# Side-chain swaps in a nanobody against an ANTAR domain-containing protein

Our target is an ANTAR domain-containing protein: MELDQSGAAGAEVSVEERAEEQKLIRRLQLMMNMVMQVIAQDASLTVDDASQMIADSRKAALAMFPGKELAYDLIWKPRFQRLMRERFRIM

Our starting nanobody, numbered sequentially along its chain: EVQLVESGGGLVQPGGSLRLSCAASGFTFPGDEMYWVRQAPGKGLEWVSEIDGSSGATKYPDSVKGRFTISRDNAKNTLYLQMNSLRPEDTAVYYCAKLSSGTFAPGPYYRGQGTLVTVSS

Modelled complex:
């Protein structure tokens, strides 16, 4: 089981730190996919309800990964924006 | 096909205990990371617990740590959530869940229909 080092900075990340980060990433993926499914399928949600769920999801994600706003906005924000347009016809 | 079926929910008084079960089929249960997630009435989703497939290591948010215990029985393909010292704020539909892949990007995931836990005096 080989320790994978961080990129150009040369800092060393232990095997356990990488494993914990991978668990956090999987937990985030699960939670985001479940939120997306609720928004897609719950006919009772208003635009405001869904917008609040997305805002809360972003807060939770960035609490798990402080300083990763750019990564979140590249990966999940466009998917939520598309979902909202499709579900609620928001241009 | 992957199937997850939750059971064991019900009405319980504050301070009581309840054990939830999740019967799994359609995949290689040993080795997969499994999760419990809950949704309180009128609220969003909250991660409740996870158990690593390889190590069996468990994780909990502070809201349930010390009161809830996730476990698995690989011989029975069953995931459990033991809930002790239940509080009214634990009232929710509880889902067991898994991912189909471990990528950061959106991908398929599986959950059951949920089982309702109501904690009320």
């Amino acid at each position: 089981m080989e320790l994978d080092q961080s990129g150009a900075a040369g800092a060393e990340v232990s095997v356990e730190e990488r494993a914990e980060e991978q668990k956090l990433i999987r937990r985030l993926q699960l939670m985001m996919n479940m939120v997306m499914q609720v928004i897609a399928q719950d006919a009772s949600l208003t635009v405001d309800d869904a917008s609040q769920m997305i805002a809360d999801s972003r807060k939770a994600a960035l609490a798990m990964f402080p300083g990763k706003e750019l990564a979140y906005d590249l990966i999940w924000k466009p998917r939520f924006q598309r979902l909202m347009r499709e579900r609620f016809r928001i241009m | 096909e992957v199937q997850l079926v939750e059971s064991g929910g019900g009405l319980v008084q504050p301070g009581g205990s309840l054990r939830l079960s999740c019967a799994a089929s359609g995949f290689t249960f040993p080795g997969d990371e499994m999760y419990w997630v809950r949704q309180a009435p009128g609220k969003g989703l909250e991660w409740v617990s996870e158990i690593d497939g390889s190590s069996g290591a468990t994780k909990y948010p502070d809201s349930v740590k010390g009161r809830f215990t996730i476990s698995r029985d690989n011989a029975k393909n069953t995931l459990y959530l033991q809930m002790n010292s239940l509080r009214p704020e634990d009232t929710a539909v509880y889902y067991c869940a898994k991912l189909s892949s471990g990528t950061f990007a959106p991908g398929p995931y599986y959950r059951g229909q949920g089982t309702l836990v109501t904690v009320s005096s």

Every structure and binding outcome here is computed rather than measured.

## 1. Positions 97 and 104

We begin in the binder's CDR3, where leucine in place of Ala97, with tyrosine in place of Phe104, greatly weakens predicted binding. Originally, Ala97 rests against target Leu30 and Phe104 against target Ile25. The variant cannot be placed reliably, so crowding by the larger leucine is only a guess.

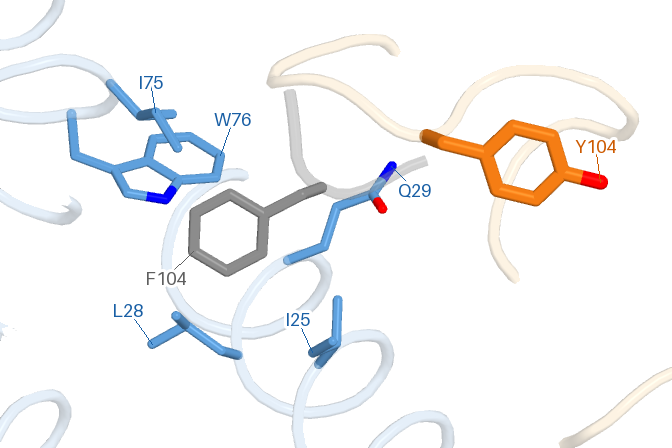
Tyrosine in place of Phe104, overlaid on the earlier pose near target Ile25, with the old side chain gray, the new orange and the target's residues blue. Here and below, any dashes link polar atoms that lie close in one sampled model; the discussion ignores those that don't recur across predictions.

## 2. Position 99

With tyrosine in place of CDR3's Leu99, the modelled hold is looser than that of the running best, still our starting design. Leucine nestles against target Arg26, Gln29 and Leu30, while tyrosine keeps only Gln29. A flat ring probably fits this stretch of helix less well.

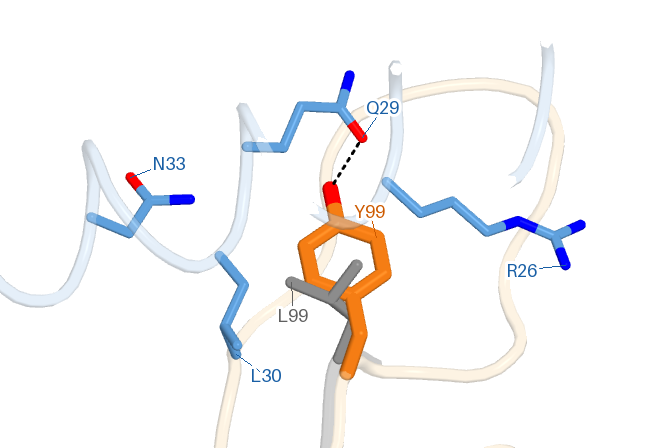
Tyrosine in place of Leu99, beside target Arg26, Gln29 and Leu30.

## 3. Positions 35, 102 and 104

Lysine in place of CDR1's Tyr35, with leucine for Gly102 and tyrosine for Phe104 in CDR3, likely loses heavily on predicted binding. Beforehand, Tyr35 covers target Leu30, Gly102 grazes target Arg26, and Phe104 meets target Ile25. No dependable pose emerges. Lysine might be repelled by the target's arginines, but this step cannot separate the swaps.

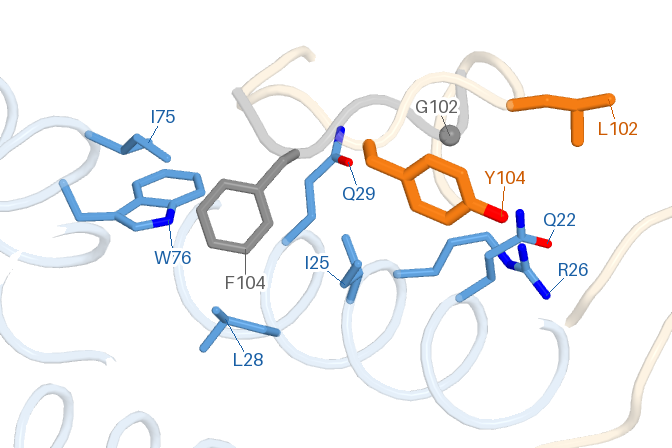
Tyrosine for Phe104 and leucine for Gly102, overlaid on the earlier pose near target Ile25 and Arg26.

## 4. Position 104

On its own, tyrosine in place of Phe104 seems favorable to predicted binding, and we carry it forward. The contact with target Ile25 disappears and nothing lasting replaces it, so contacts don't explain the gain. The earlier losses now look attributable to the accompanying swaps.

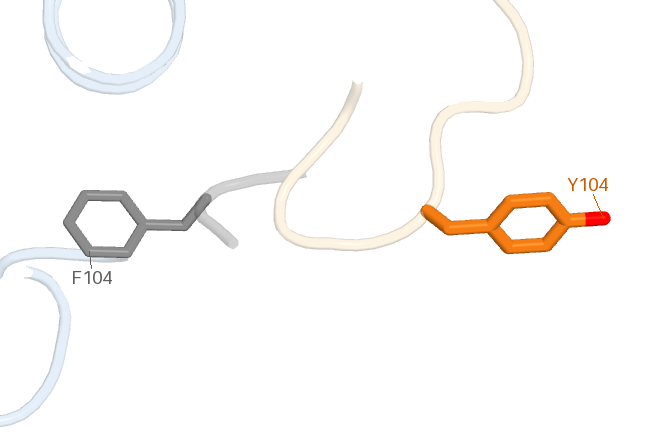
Tyrosine in place of Phe104, with the old binder overlaid on the new pose and no target residue close enough to draw.

## 5. Positions 54 and 106

With tyrosine in place of CDR2's Ser54 and glycine in place of CDR3's Pro106, computed binding is enhanced, and both join the running best. Position 54 makes no lasting contact either way. Proline leans on target Arg79, whereas glycine only brushes target Asn33, Trp76 and Arg79. Perhaps loop flexibility helps, but neither swap is isolated.

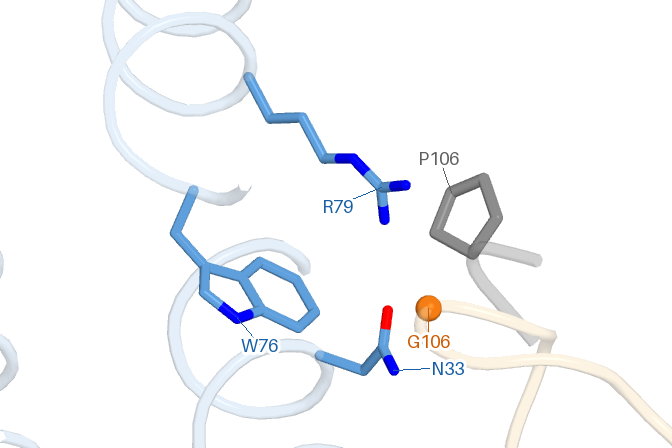
Glycine in place of Pro106, near target Asn33, Trp76 and Arg79.

## 6. Positions 99, 104 and 109

For tryptophan in place of both Leu99 and Tyr109, plus valine for Tyr104, all in CDR3, the predicted effect is strongly unfavorable. Trp99 keeps target Gln29 and Leu30 and hydrogen-bonds to the target's Arg26 backbone. Val104 loses a faint touch on target Gln29. Trp109 gives up target Leu30 and the hydrogen bond to target Gln37. The larger rings may simply fit poorly.

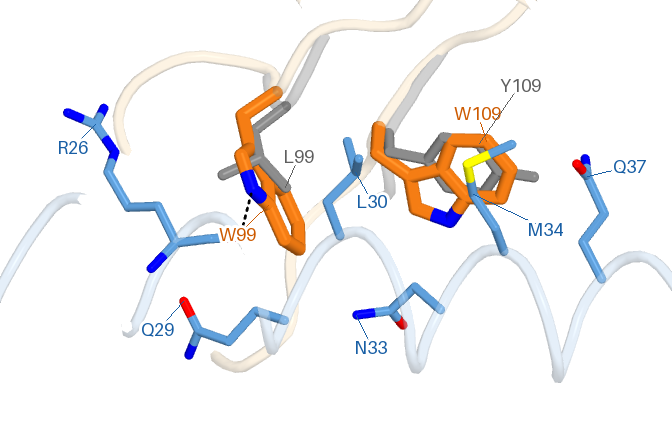
Tryptophans in place of Leu99 and Tyr109, along target Arg26, Leu30 and Gln37.

## 7. Position 35

Arginine in place of Tyr35 sharply weakens predicted binding. Tyrosine lies against target Arg27 and Leu30, and with arginine there is no trustworthy pose. Recall the lysine in step 3: both results suggest that positive charge is unwelcome beside the target's arginines.

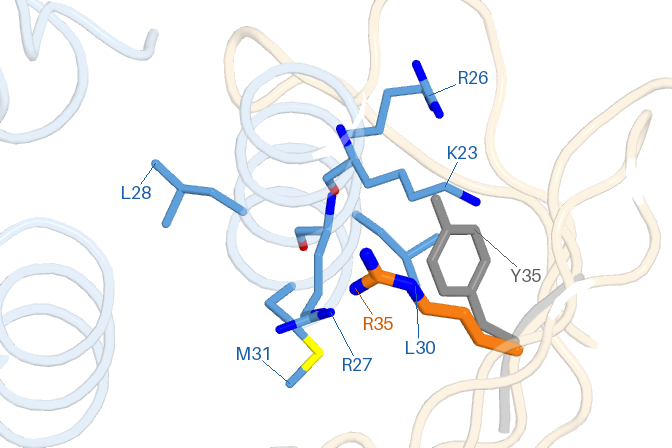
Arginine in place of Tyr35, overlaid on the earlier pose near target Arg26, Arg27 and Leu30.

## 8. Positions 33, 35 and 109

With proline in place of CDR1's Glu33, aspartate for Tyr35 and serine for Tyr109, the modelled hold is about as firm, and the running best stays. Notice the apparent compensation. Proline touches target Arg26 but cannot keep the salt bridge, and the binder's Asp35 and Glu50 take it over. Asp35 still meets target Leu30, while Ser109 trades the ring's broad packing for backbone-mediated hydrogen bonds with target Leu30 and Gln37.

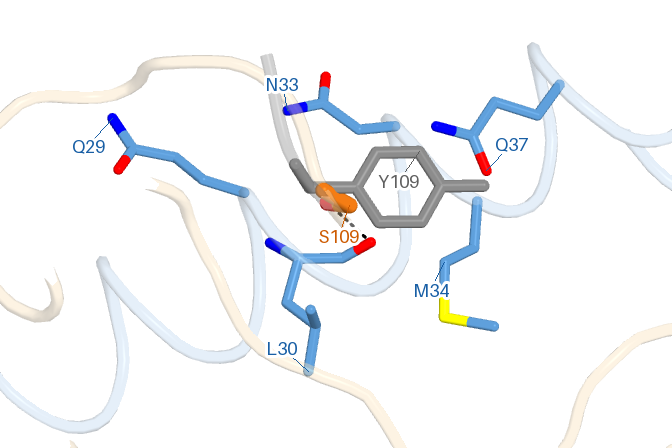
Serine in place of Tyr109, near target Leu30 and Gln37.

## 9. Position 52

Glutamine in place of CDR2's Asp52 likely loses on predicted binding. Aspartate forms a salt bridge with target Lys23, while neutral glutamine merely skims target Lys23 and Arg26. The missing charge pair is the probable cost.

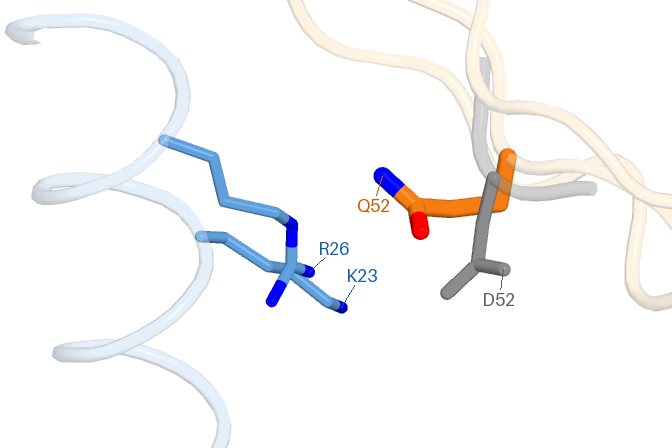
Glutamine in place of Asp52, near target Lys23 and Arg26.

## 10. Positions 33 and 35

Leucine in place of Glu33, with arginine in place of Tyr35, seems highly unfavorable to computed binding. The old residues pair with target Arg26 and cover target Arg27 and Leu30. We have no reliable new pose, but removing an acid and adding a base plausibly clashes with this positive patch.

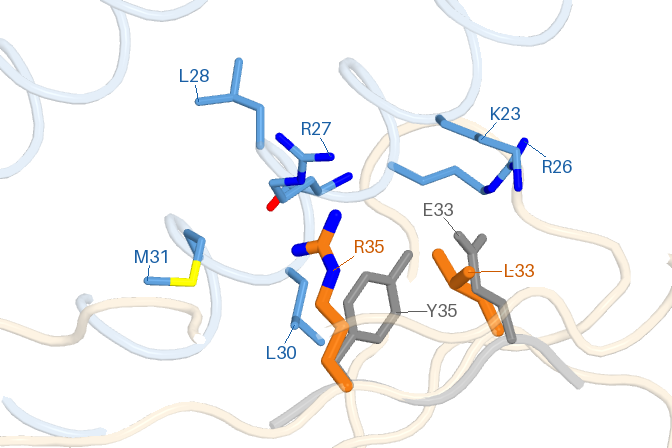
Leucine for Glu33 and arginine for Tyr35, overlaid on the earlier pose near target Arg26 and Arg27.

## 11. Positions 33, 52 and 109

With threonine in place of Glu33, serine for Asp52 and aspartate for Tyr109, expected binding is greatly reduced. The salt bridges to target Arg26 and Lys23 vanish. Position 109 lets go of the helix, and binder Arg111 loses its hydrogen bond to target Gln37, though it gains target Met34. Any of these losses could contribute.

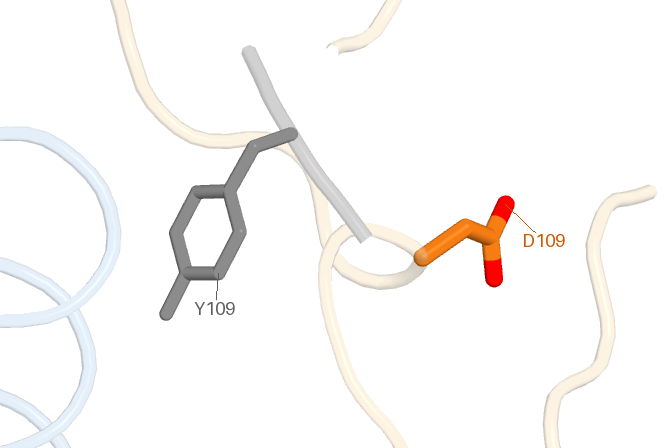
Aspartate in place of Tyr109, with the old binder overlaid on the new pose and no target residue within drawing range.

## 12. Positions 99, 105 and 106

For tyrosine in place of both Leu99 and Gly106, plus valine for CDR3's Ala105, the computed effect is strongly unfavorable. Tyr99 gains hydrogen bonds to target Gln29 and Asn33 but leaves target Arg26, as in step 2. Val105 only grazes target Gln29, and Tyr106 loses glycine's faint contacts. Extra hydrogen bonds, then, guarantee nothing.

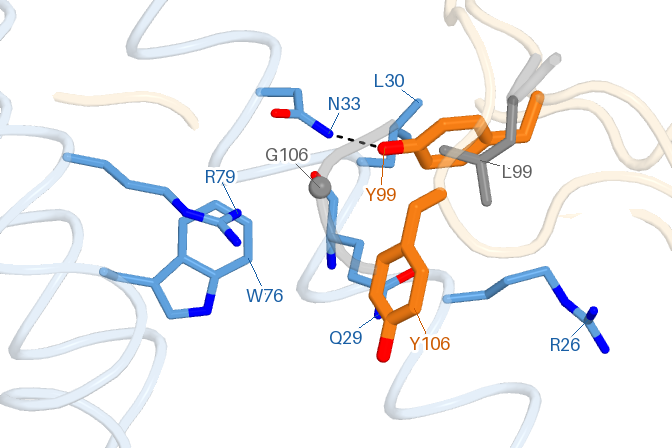
Tyrosines in place of Leu99 and Gly106, with target Arg26, Gln29, Asn33 and Arg79.

## 13. Position 33

Arginine in place of Glu33 greatly weakens modelled binding. We lose the salt bridge to target Arg26 and put a positive charge against target Lys23. Proline is tolerated here in step 8, where other acids take over, so the patch's overall charge pairing probably matters most.

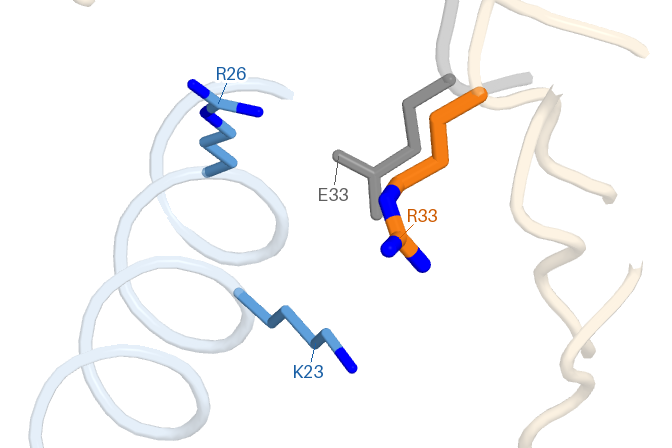
Arginine in place of Glu33, beside target Lys23 and Arg26.

## 14. Positions 50, 52 and 98

With aspartate in place of CDR2's Glu50, glutamine for Asp52 and leucine for CDR3's Lys98, the predicted hold is far looser. Asp50 keeps the bridge to target Arg27 and picks up the one to target Lys23 that Gln52 drops. Yet binder positions 98, 99 and 109 all lose touch with target Leu30, suggesting that salt bridges cannot replace this packing.

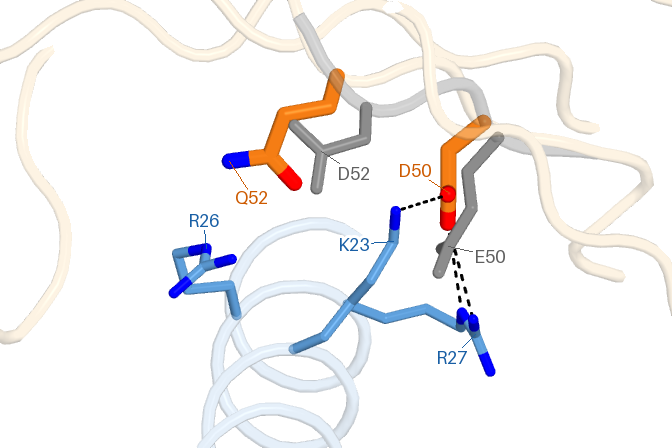
Aspartate for Glu50 and glutamine for Asp52, facing target Lys23, Arg26 and Arg27.

## 15. Positions 58, 106 and 109

Alanine in place of CDR2's Thr58, with isoleucine for Gly106 and valine for Tyr109, likely wins on predicted binding, and all three enter the running best. Valine preserves packing against target Leu30, Asn33 and Met34, with a backbone hydrogen bond to target Gln37. Neither Ala58 nor Ile106 steadily touches the target, so the contacts leave this gain unexplained.

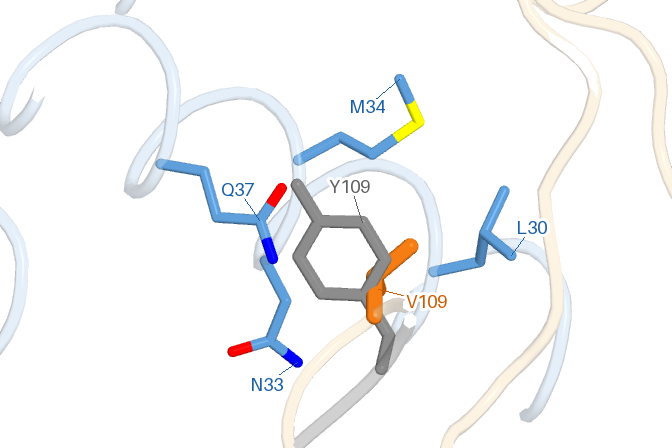
Valine in place of Tyr109, against target Leu30, Asn33, Met34 and Gln37.

## 16. Position 59

Serine in place of CDR2's Lys59 seems inconsequential for predicted binding, so lysine stays. The salt bridge to target Glu20 gives way to a hydrogen bond with target Lys23. That residue also loses its bridge to binder Asp52 and meets binder Glu50 instead. These exchanges may roughly cancel.

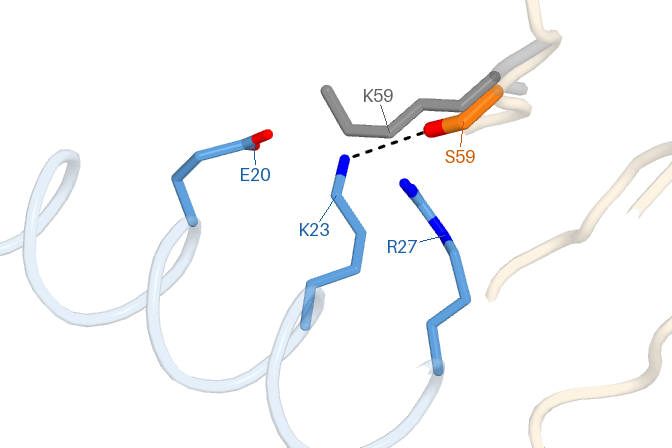
Serine in place of Lys59, near target Glu20, Lys23 and Arg27.

## 17. Position 109

With tyrosine back in place of Val109, computed binding is essentially unaltered, and valine stays. Both cover target Leu30, Asn33 and Met34, with tyrosine also resting on target Gln37. The tie suggests that step 15 owes its gain to position 58, position 106 or both.

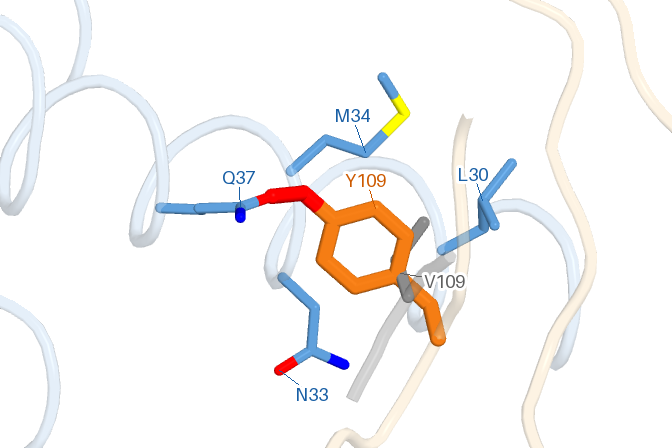
Tyrosine in place of Val109, against target Leu30, Asn33, Met34 and Gln37.

## What this target wants

The overall best comes from step 15, carries Tyr54, Ala58, Tyr104, Ile106 and Val109, and is predicted to bind far better than the start: EVQLVESGGGLVQPGGSLRLSCAASGFTFPGDEMYWVRQAPGKGLEWVSEIDGYSGAAKYPDSVKGRFTISRDNAKNTLYLQMNSLRPEDTAVYYCAKLSSGTYAIGPVYRGQGTLVTVSS

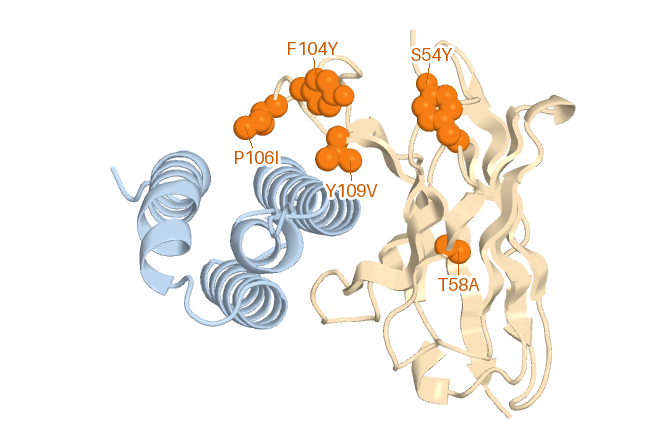
The final complex, with the target pale blue, the binder pale orange and side chains that differ from the start as orange spheres.

The predictions favor acids facing the target's basic patch: binder Glu33, Glu50 and Asp52 pair with target Arg26, Arg27 and Lys23, respectively. Those pairings tolerate some rearrangement, and the bridge from binder Lys59 appears replaceable.

They also favor snug packing around target Leu30, from binder Tyr35, Leu99 and either valine or tyrosine at 109. In the binder's framework, Val37, Leu45, Trp47 and Tyr95 cover the target's hydrophobic Met31, Met34 and Val35, while Arg111 hydrogen-bonds to target Gln37 and Gln41, though no step tests those positions. Tyrosine is favored at 104 despite making no lasting contact.

Finally, the predictions argue against positive charge at binder positions 33 and 35, aromatic rings at 99, and removing an acid with nothing to take over its role.